# Designing a minibinder against CrdC

The binder covered a largely hydrophobic surface of CrdC from Archangium gephyra, made of short helices, strands and loops, with polar residues along one edge. It was a 65-residue minibinder that presented a helix and part of a sheet to this surface. All structures and binding changes described here were computed, and none was measured in the lab.

Target sequence: MATGSRSITGMLLCRAGHQRVAFSAHEVATIESPGTFGGLAGSACQAFGAATGAERILVAASGEAVGVDALEIDSEPHTVLPAPTVLERVAGGSLRGFVQLRGGLWPLMSLVEFGRFLAPGAREAA

Starting binder: LIAKVHVIRADGTEEDKVSDEIFELLMFIQNREDEAAAKGEEVRVFKDQIAPDTLPVTISIYEEN

This is the structural model for those sequences.
Amino acid sequence: MATGSRSITGMLLCRAGHQRVAFSAHEVATIESPGTFGGLAGSACQAFGAATGAERILVAASGEAVGVDALEIDSEPHTVLPAPTVLERVAGGSLRGFVQLRGGLWPLMSLVEFGRFLAPGAREAA
Amino acid sequence: LIAKVHVIRADGTEEDKVSDEIFELLMFIQNREDEAAAKGEEVRVFKDQIAPDTLPVTISIYEEN
Repeated sequence: MATGSRSITGMLLCRAGHQRVAFSAHEVATIESPGTFGGLAGSACQAFGAATGAERILVAASGEAVGVDALEIDSEPHTVLPAPTVLERVAGGSLRGFVQLRGGLWPLMSLVEFGRFLAPGAREAA
Repeated sequence: LIAKVHVIRADGTEEDKVSDEIFELLMFIQNREDEAAAKGEEVRVFKDQIAPDTLPVTISIYEEN
């Protein structure tokens, strides 16, 4: 029964500037503030062209980190809609699909891949 | 690799975004979703691309050649 649709339970629904992004809660090891996080996190807000205002830093177990303006936990199951292949390739593996909620399409991103993509000085083949 | 996002609004106007940056494509999609919501319109996504919903704003995503 493999049709390309799948389900996710446990997401962090994030705001970055005027934009929306979701991450799987399973990828998030800690949620820190700028004052407690000793490393450098890429800003999703800046990636979307907004002023930096990261109030939360999502940190993966492997160490990748992404700053966002706000987050909310969603504990309900949702269907993950597959992204067209060309979008997945442009995203370099950071886009898992989309979740439709609140009247919009929320990109479900890989925290690890998104954090790597945003890391300062780490982009060599973008 | 370049992707194109194609939007068709409820009034029939169309807009394209061509980019190799995922952030630009996502912003383009979401800004158009917000535009439709401000007008009280629903977002339409071609059922072969992302979601099978019927909404007044259509979003198509395909590879630019």

Each design was made from, and compared with, the best one so far, called the working design.

## 1. Q30M

Q30, on the binder's helix, lay against target Q19 and R20 and hydrogen-bonded to the R20 backbone. The variant was predicted to bind about as well as the working design and was not kept.

Methionine added contacts with target F48 and P107 but gave up the hydrogen bond, while binder E33 lost its bonds to target R20 and L105. Gains in packing may have offset the polar losses.

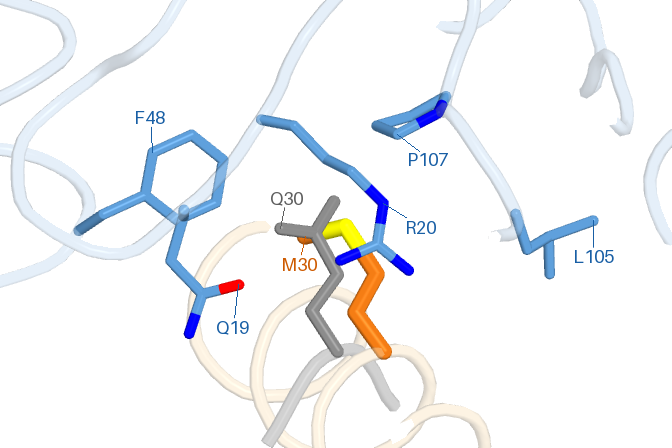
Q30M near target Q19, R20, F48 and P107, with the old side chain gray, the new one orange and target residues blue. Only one of the repeated predictions is pictured each time, with dashes for its possible hydrogen bonds; the text follows the consensus of the predictions, so the two can differ.

## 2. E21K+I22L

Binder E21, in a loop, grazed target V90, and helical I22 rested on V90 and A91. With this pair, the binder's predicted hold tightened, and both substitutions were kept.

K21 remained peripheral, whereas L22 touched target A91 and F117. Leucine suits helices and may have fitted this hydrophobic patch better, though its effect was not separated from the charge reversal.

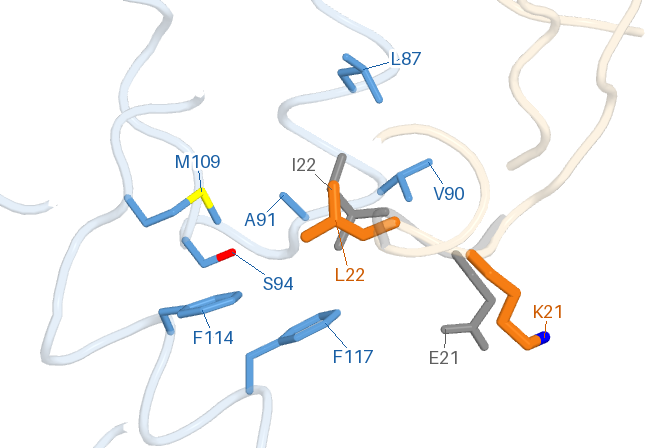
E21K+I22L near target V90, A91 and F117.

## 3. M27V+E63Y

Binder M27, in the helix, contacted target Q19 and F48, and E63, on the fourth strand, touched V86. Under these substitutions, predicted binding was worse, and they were dropped.

V27 kept both partners, but Y63 found no stable contact and the binder shifted. Either valine's poor fit to helices or the lost V86 contact could have contributed.

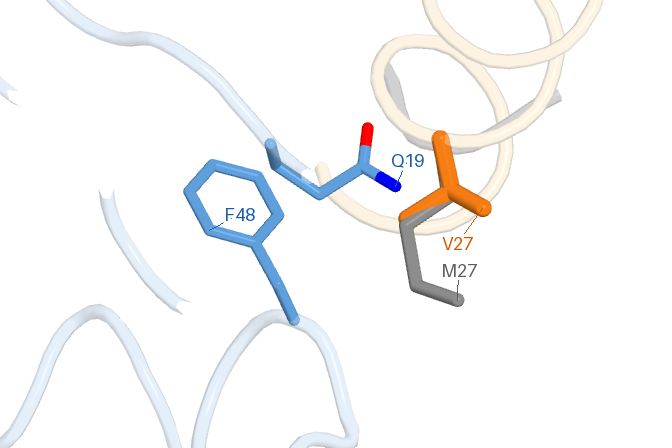
M27V beside target Q19 and F48.

## 4. M27S+E33A+K47A

Binder M27 touched target Q19 and F48. Helical E33 formed a salt bridge with R20, touched G104 and hydrogen-bonded to the L105 backbone. K47, on the binder's third strand, met P84 and bonded to the P82 backbone. The change seemed to help in the prediction, and all three substitutions were carried forward.

S27, A33 and A47 retained only target Q19, L105 and P84, respectively. However, binder I29 now reached F98, Q30 reached P107, and the V43 backbone bonded to Q100. Smaller side chains may have let the binder settle closer, but none could be credited individually.

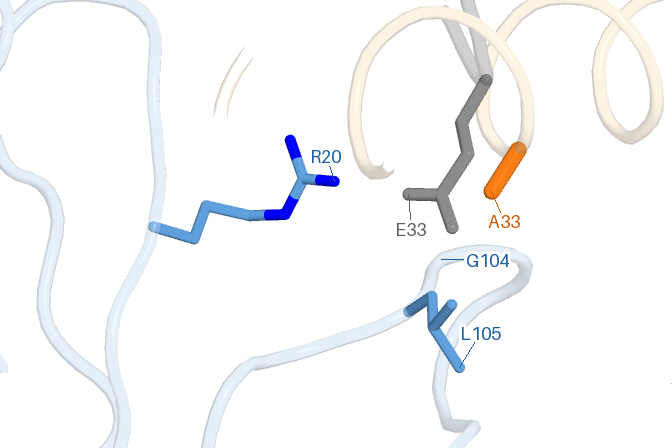
E33A beside target R20, G104 and L105.

## 5. A3V+D34V

Binder A3, on the first strand, sat against target V86, and helical D34 formed a salt bridge with R20. The pair probably left the binder holding far less tightly, according to the prediction, and was discarded.

V3 still touched V86, but V34 only brushed R20, G103 and G104. The recently gained contacts with target F98 and Q100 disappeared. Losing the salt bridge and crowding position 3 were both plausible causes.

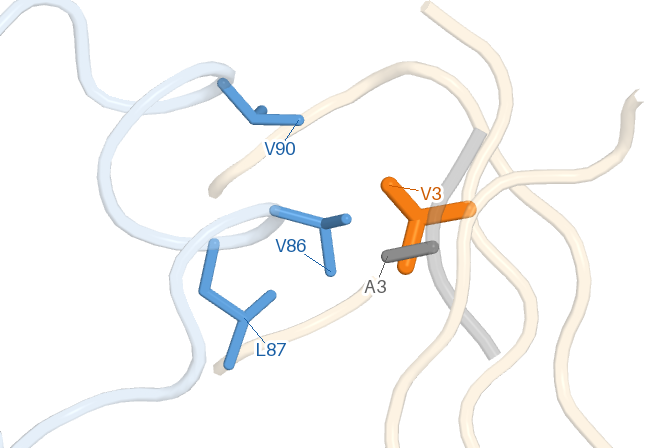
A3V near target V86, L87 and V90.

## 6. Q30M

Binder Q30 now touched target P107 as well as Q19 and R20, and still bonded to the R20 backbone. This variant was predicted to be a far worse binder than the working design and was rejected.

Methionine made the same contacts as in design 1, but binder I29, V43 and V45 lost target F98, Q100 and L81. With glutamine already reaching P107, methionine perhaps offered less in exchange for the hydrogen bond and disturbed the new fit.

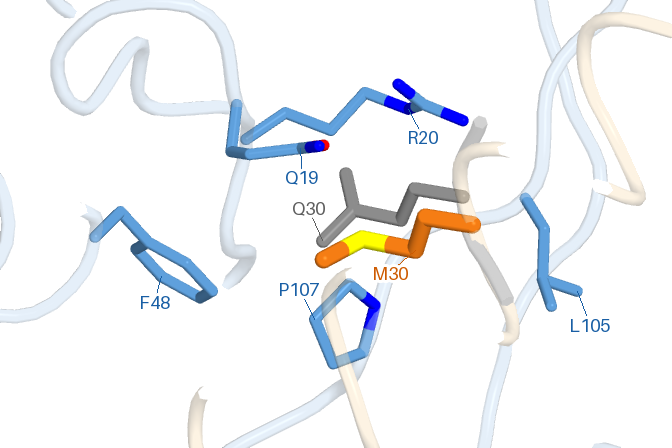
Q30M among target Q19, R20, F48 and P107.

## 7. A3K

Binder A3 rested its methyl group on target V86. With lysine there, the predicted hold loosened sharply, and alanine stayed.

No reliable bound arrangement emerged. A long, charged side chain probably could not fit beside target V86, L87 and V90. Together with design 5, this suggested a site with little room.

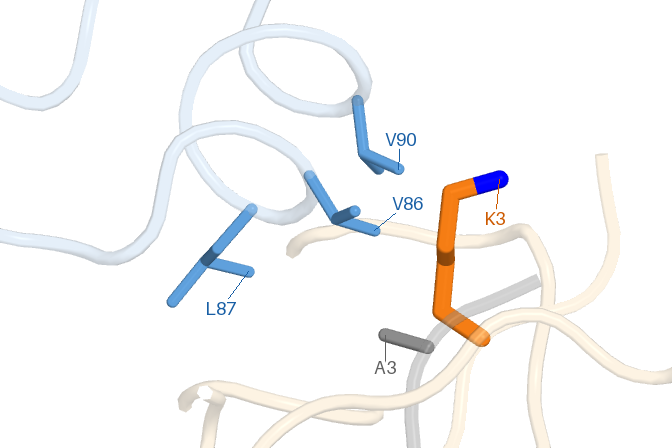
A3K near target V86, L87 and V90.

## 8. L26D+D48E

Binder L26, in the helix, nestled against target F48, F98 and P107. Loop residue D48 touched P84 and T85 and hydrogen-bonded to the T85 side chain and backbone. Under this pair, predicted binding was much worse, and neither substitution was kept.

The complex could not be modelled with confidence. Burying aspartate among aromatic rings was probably costly, and the longer glutamate may also have misplaced the bonds to T85.

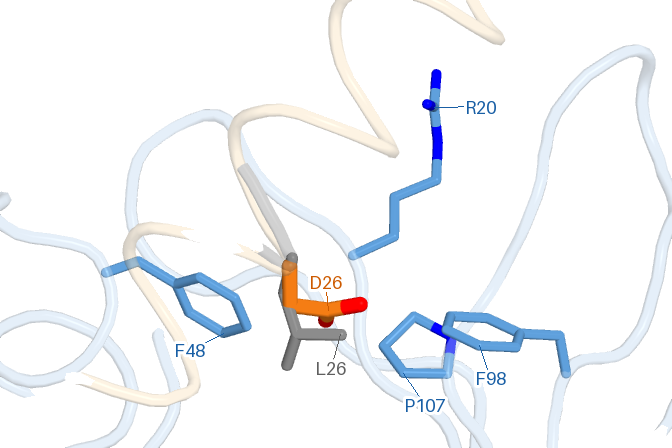
L26D facing target F48, F98 and P107.

## 9. L1E+F23E

Binder L1 touched target V86 and R89, while helical F23 filled a patch formed by target A47, F48, F114, F117 and L118. The change seemed to hurt predicted binding badly and was dropped.

The binder shifted, with E1 forming a salt bridge to target R89 and E23 one to R123. Yet E1 lost V86, and E23 lost F114, F117 and L118. The new charge pairs apparently could not repay the lost hydrophobic burial.

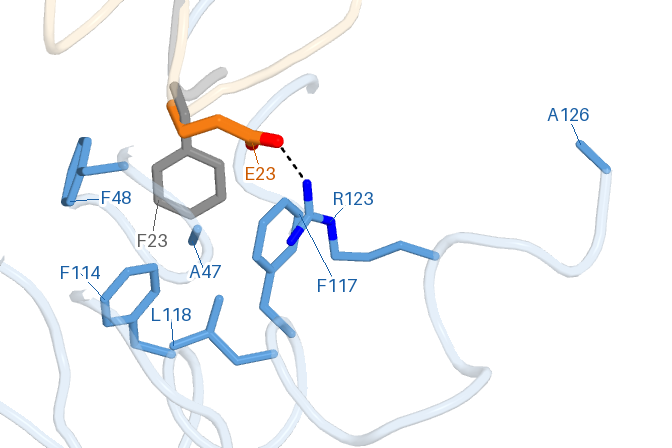
F23E near target F48, F114, F117, L118 and R123.

## 10. L22Q+L26K+E63D

Binder L22 contacted target V90, A91 and F117, L26 contacted F48, F98 and P107, and E63 touched V86. These substitutions probably left the binder far weaker, as modelled, and were rejected.

The binder had no dependable placement. Replacing two interface leucines with polar residues was the likeliest cause, though E63D could not be excluded.

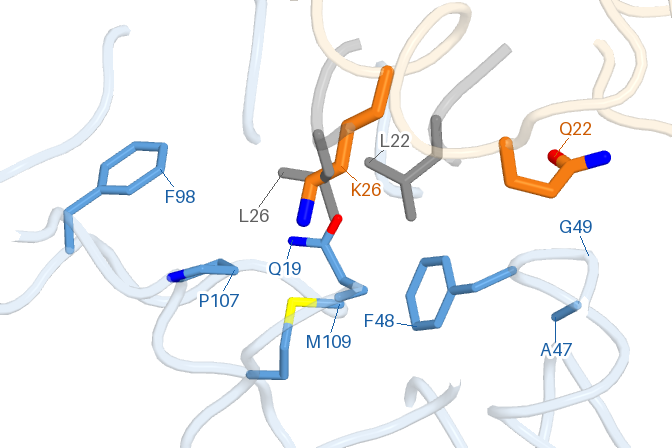
L22Q+L26K near target F48, F98, P107 and M109.

## 11. L25F+A47L

Binder L25, in the helix, touched target L87, and binder A47 touched P84. The variant was computed to be a much poorer binder than the working design and was not retained.

F25 added target V90 and L47 added L87, but binder D48 lost P84 and both hydrogen bonds to T85. The extra bulk may have pushed that loop away.

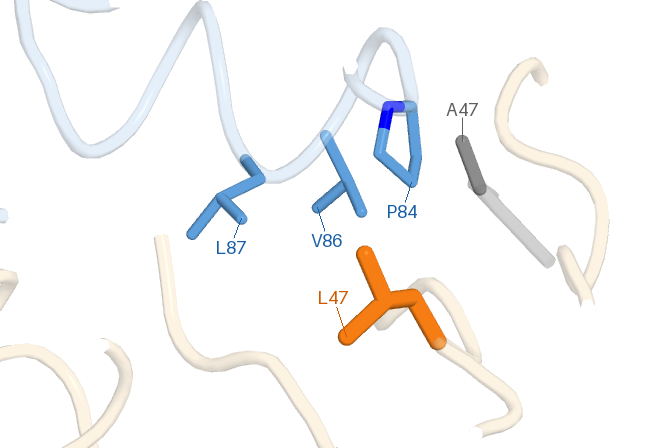
A47L near target P84, V86 and L87, with the old binder laid onto the new pose.

## 12. L26I+Q30E+E63P

Binder L26 lay on target F48, F98 and P107, Q30 met Q19, R20 and P107, and E63 touched V86. With these substitutions, the predicted hold loosened greatly, and the working design stood.

No trustworthy complex was obtained. Isoleucine branches closer to the backbone than leucine, glutamate lacks glutamine's hydrogen-bond donor, and proline disrupts strands, so any of them could have been responsible.

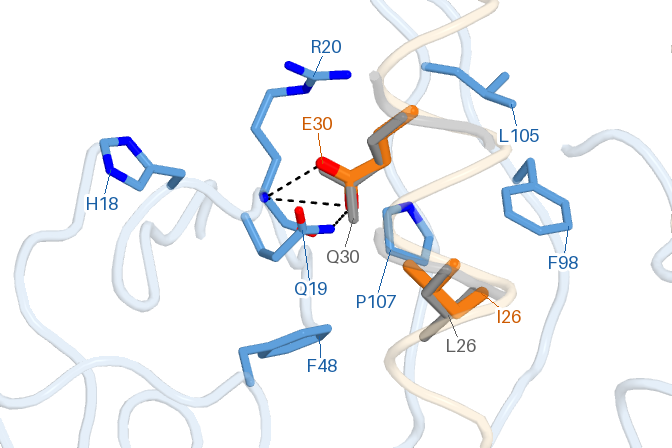
L26I+Q30E near target Q19, R20, F48, F98 and P107.

## 13. P52K

Binder P52 sat in a loop without lasting target contact. Under P52K, predicted binding was better, and the substitution was kept.

Lysine made no stable contact either, so the interface did not explain the gain. An effect on loop shape or overall charge was possible.

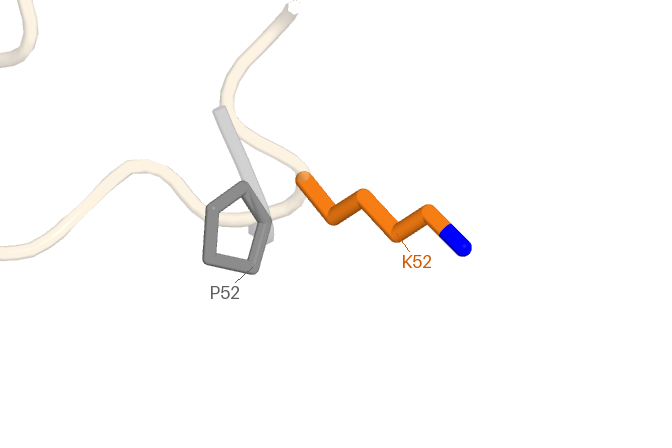
P52K, with no target residue close enough to draw.

## 14. S60G

Binder S60, on the fourth strand, had no persistent target contact. The change seemed to hurt in the prediction, and serine stayed.

G60 also made none, but binder V45 lost target L81. Glycine may have loosened the sheet that positioned V45.

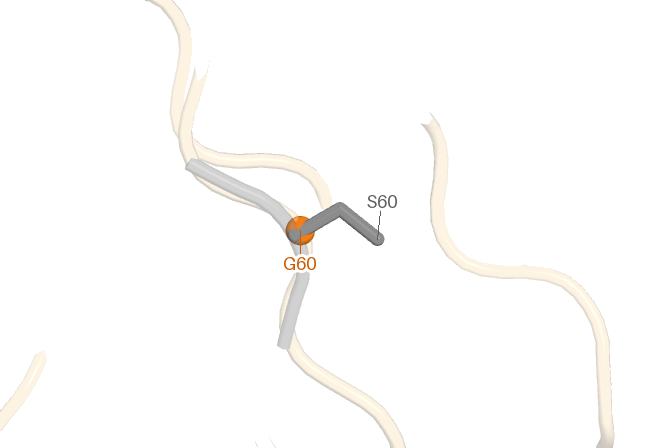
S60G, with no target residue near enough to show.

## 15. A51P+T54P+S60G

Binder loop residues A51 and T54, like S60 in the strand, made no steady target contact. The substitutions probably weakened binding, by the prediction, and were dropped.

None gained a partner, leaving the contacts uninformative. S60G had already been unfavorable alone, so the prolines' role remained unclear.

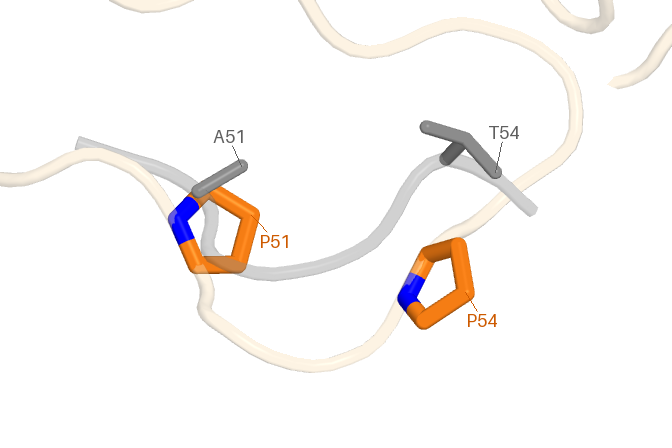
A51P+T54P, with no target residue within drawing range.

## 16. V43S+I61L+E63M

On the binder's sheet, the V43 backbone bonded to target Q100, I61 lay on P84 and L87, and E63 touched V86. The variant was predicted to bind far worse than the working design and was discarded.

S43 kept the backbone bond, but L61 only skimmed target L105 and M63 had no stable partner. Binder V57 and I59 met V86 and P84 instead, and D48 lost its bonds to T85, suggesting that the sheet had rearranged against the target.

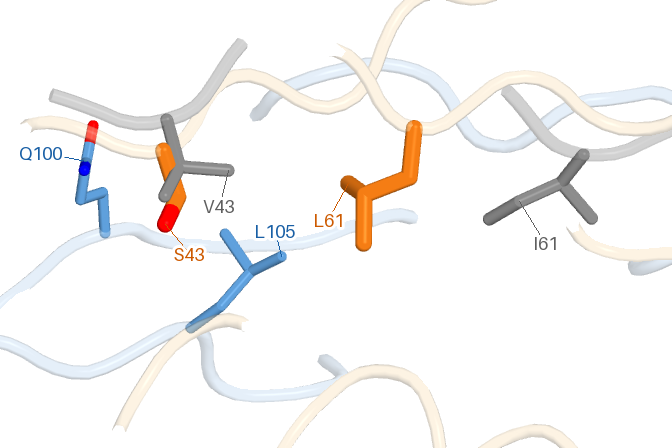
V43S+I61L near target Q100 and L105, with the old binder laid onto the new pose.

## The resulting binder

Design 13 was the best overall, carrying E21K+I22L+M27S+E33A+K47A+P52K. Its interface was modelled with confidence, and it was predicted to bind far better than the starting binder.

Final binder: LIAKVHVIRADGTEEDKVSDKLFELLSFIQNRADEAAAKGEEVRVFADQIAKDTLPVTISIYEEN

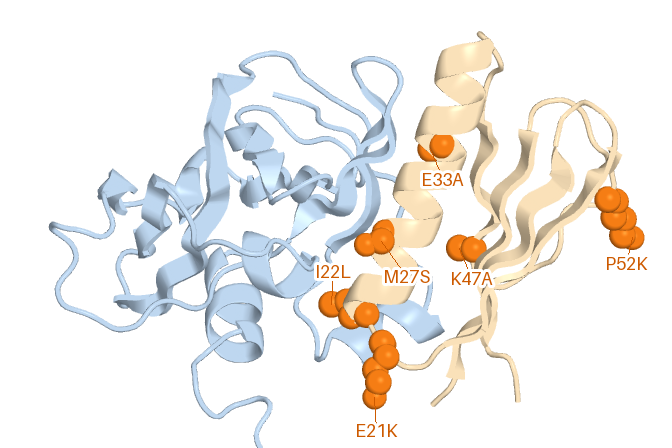
The final complex, with the target pale blue, the binder pale orange and side chains that differ from the start as orange spheres.

## What the predictions favored against CrdC

The predictions favored a hydrophobic helix face: binder L22 on target V90, A91 and F117, F23 in the patch around F48 and F114, and L26 on F48, F98 and P107. Beside it, binder L25 and I61 covered target L87, and small residues suited binder positions 3, 27, 33 and 47, though only position 3 was tested alone.

At the edges, the favored designs kept specific polar partners: binder Q30 for the target R20 backbone, D34 for its side chain, D48 for T85, and the V43 backbone for Q100. They also kept E63 beside target V86, although it was only ever replaced in combination.

The predictions argued against charges on the hydrophobic face, even ones that formed salt bridges, against added bulk near target P84 to L87, and against glycine at binder position 60. Extra contacts did not pay when they came with the loss of these hydrogen bonds.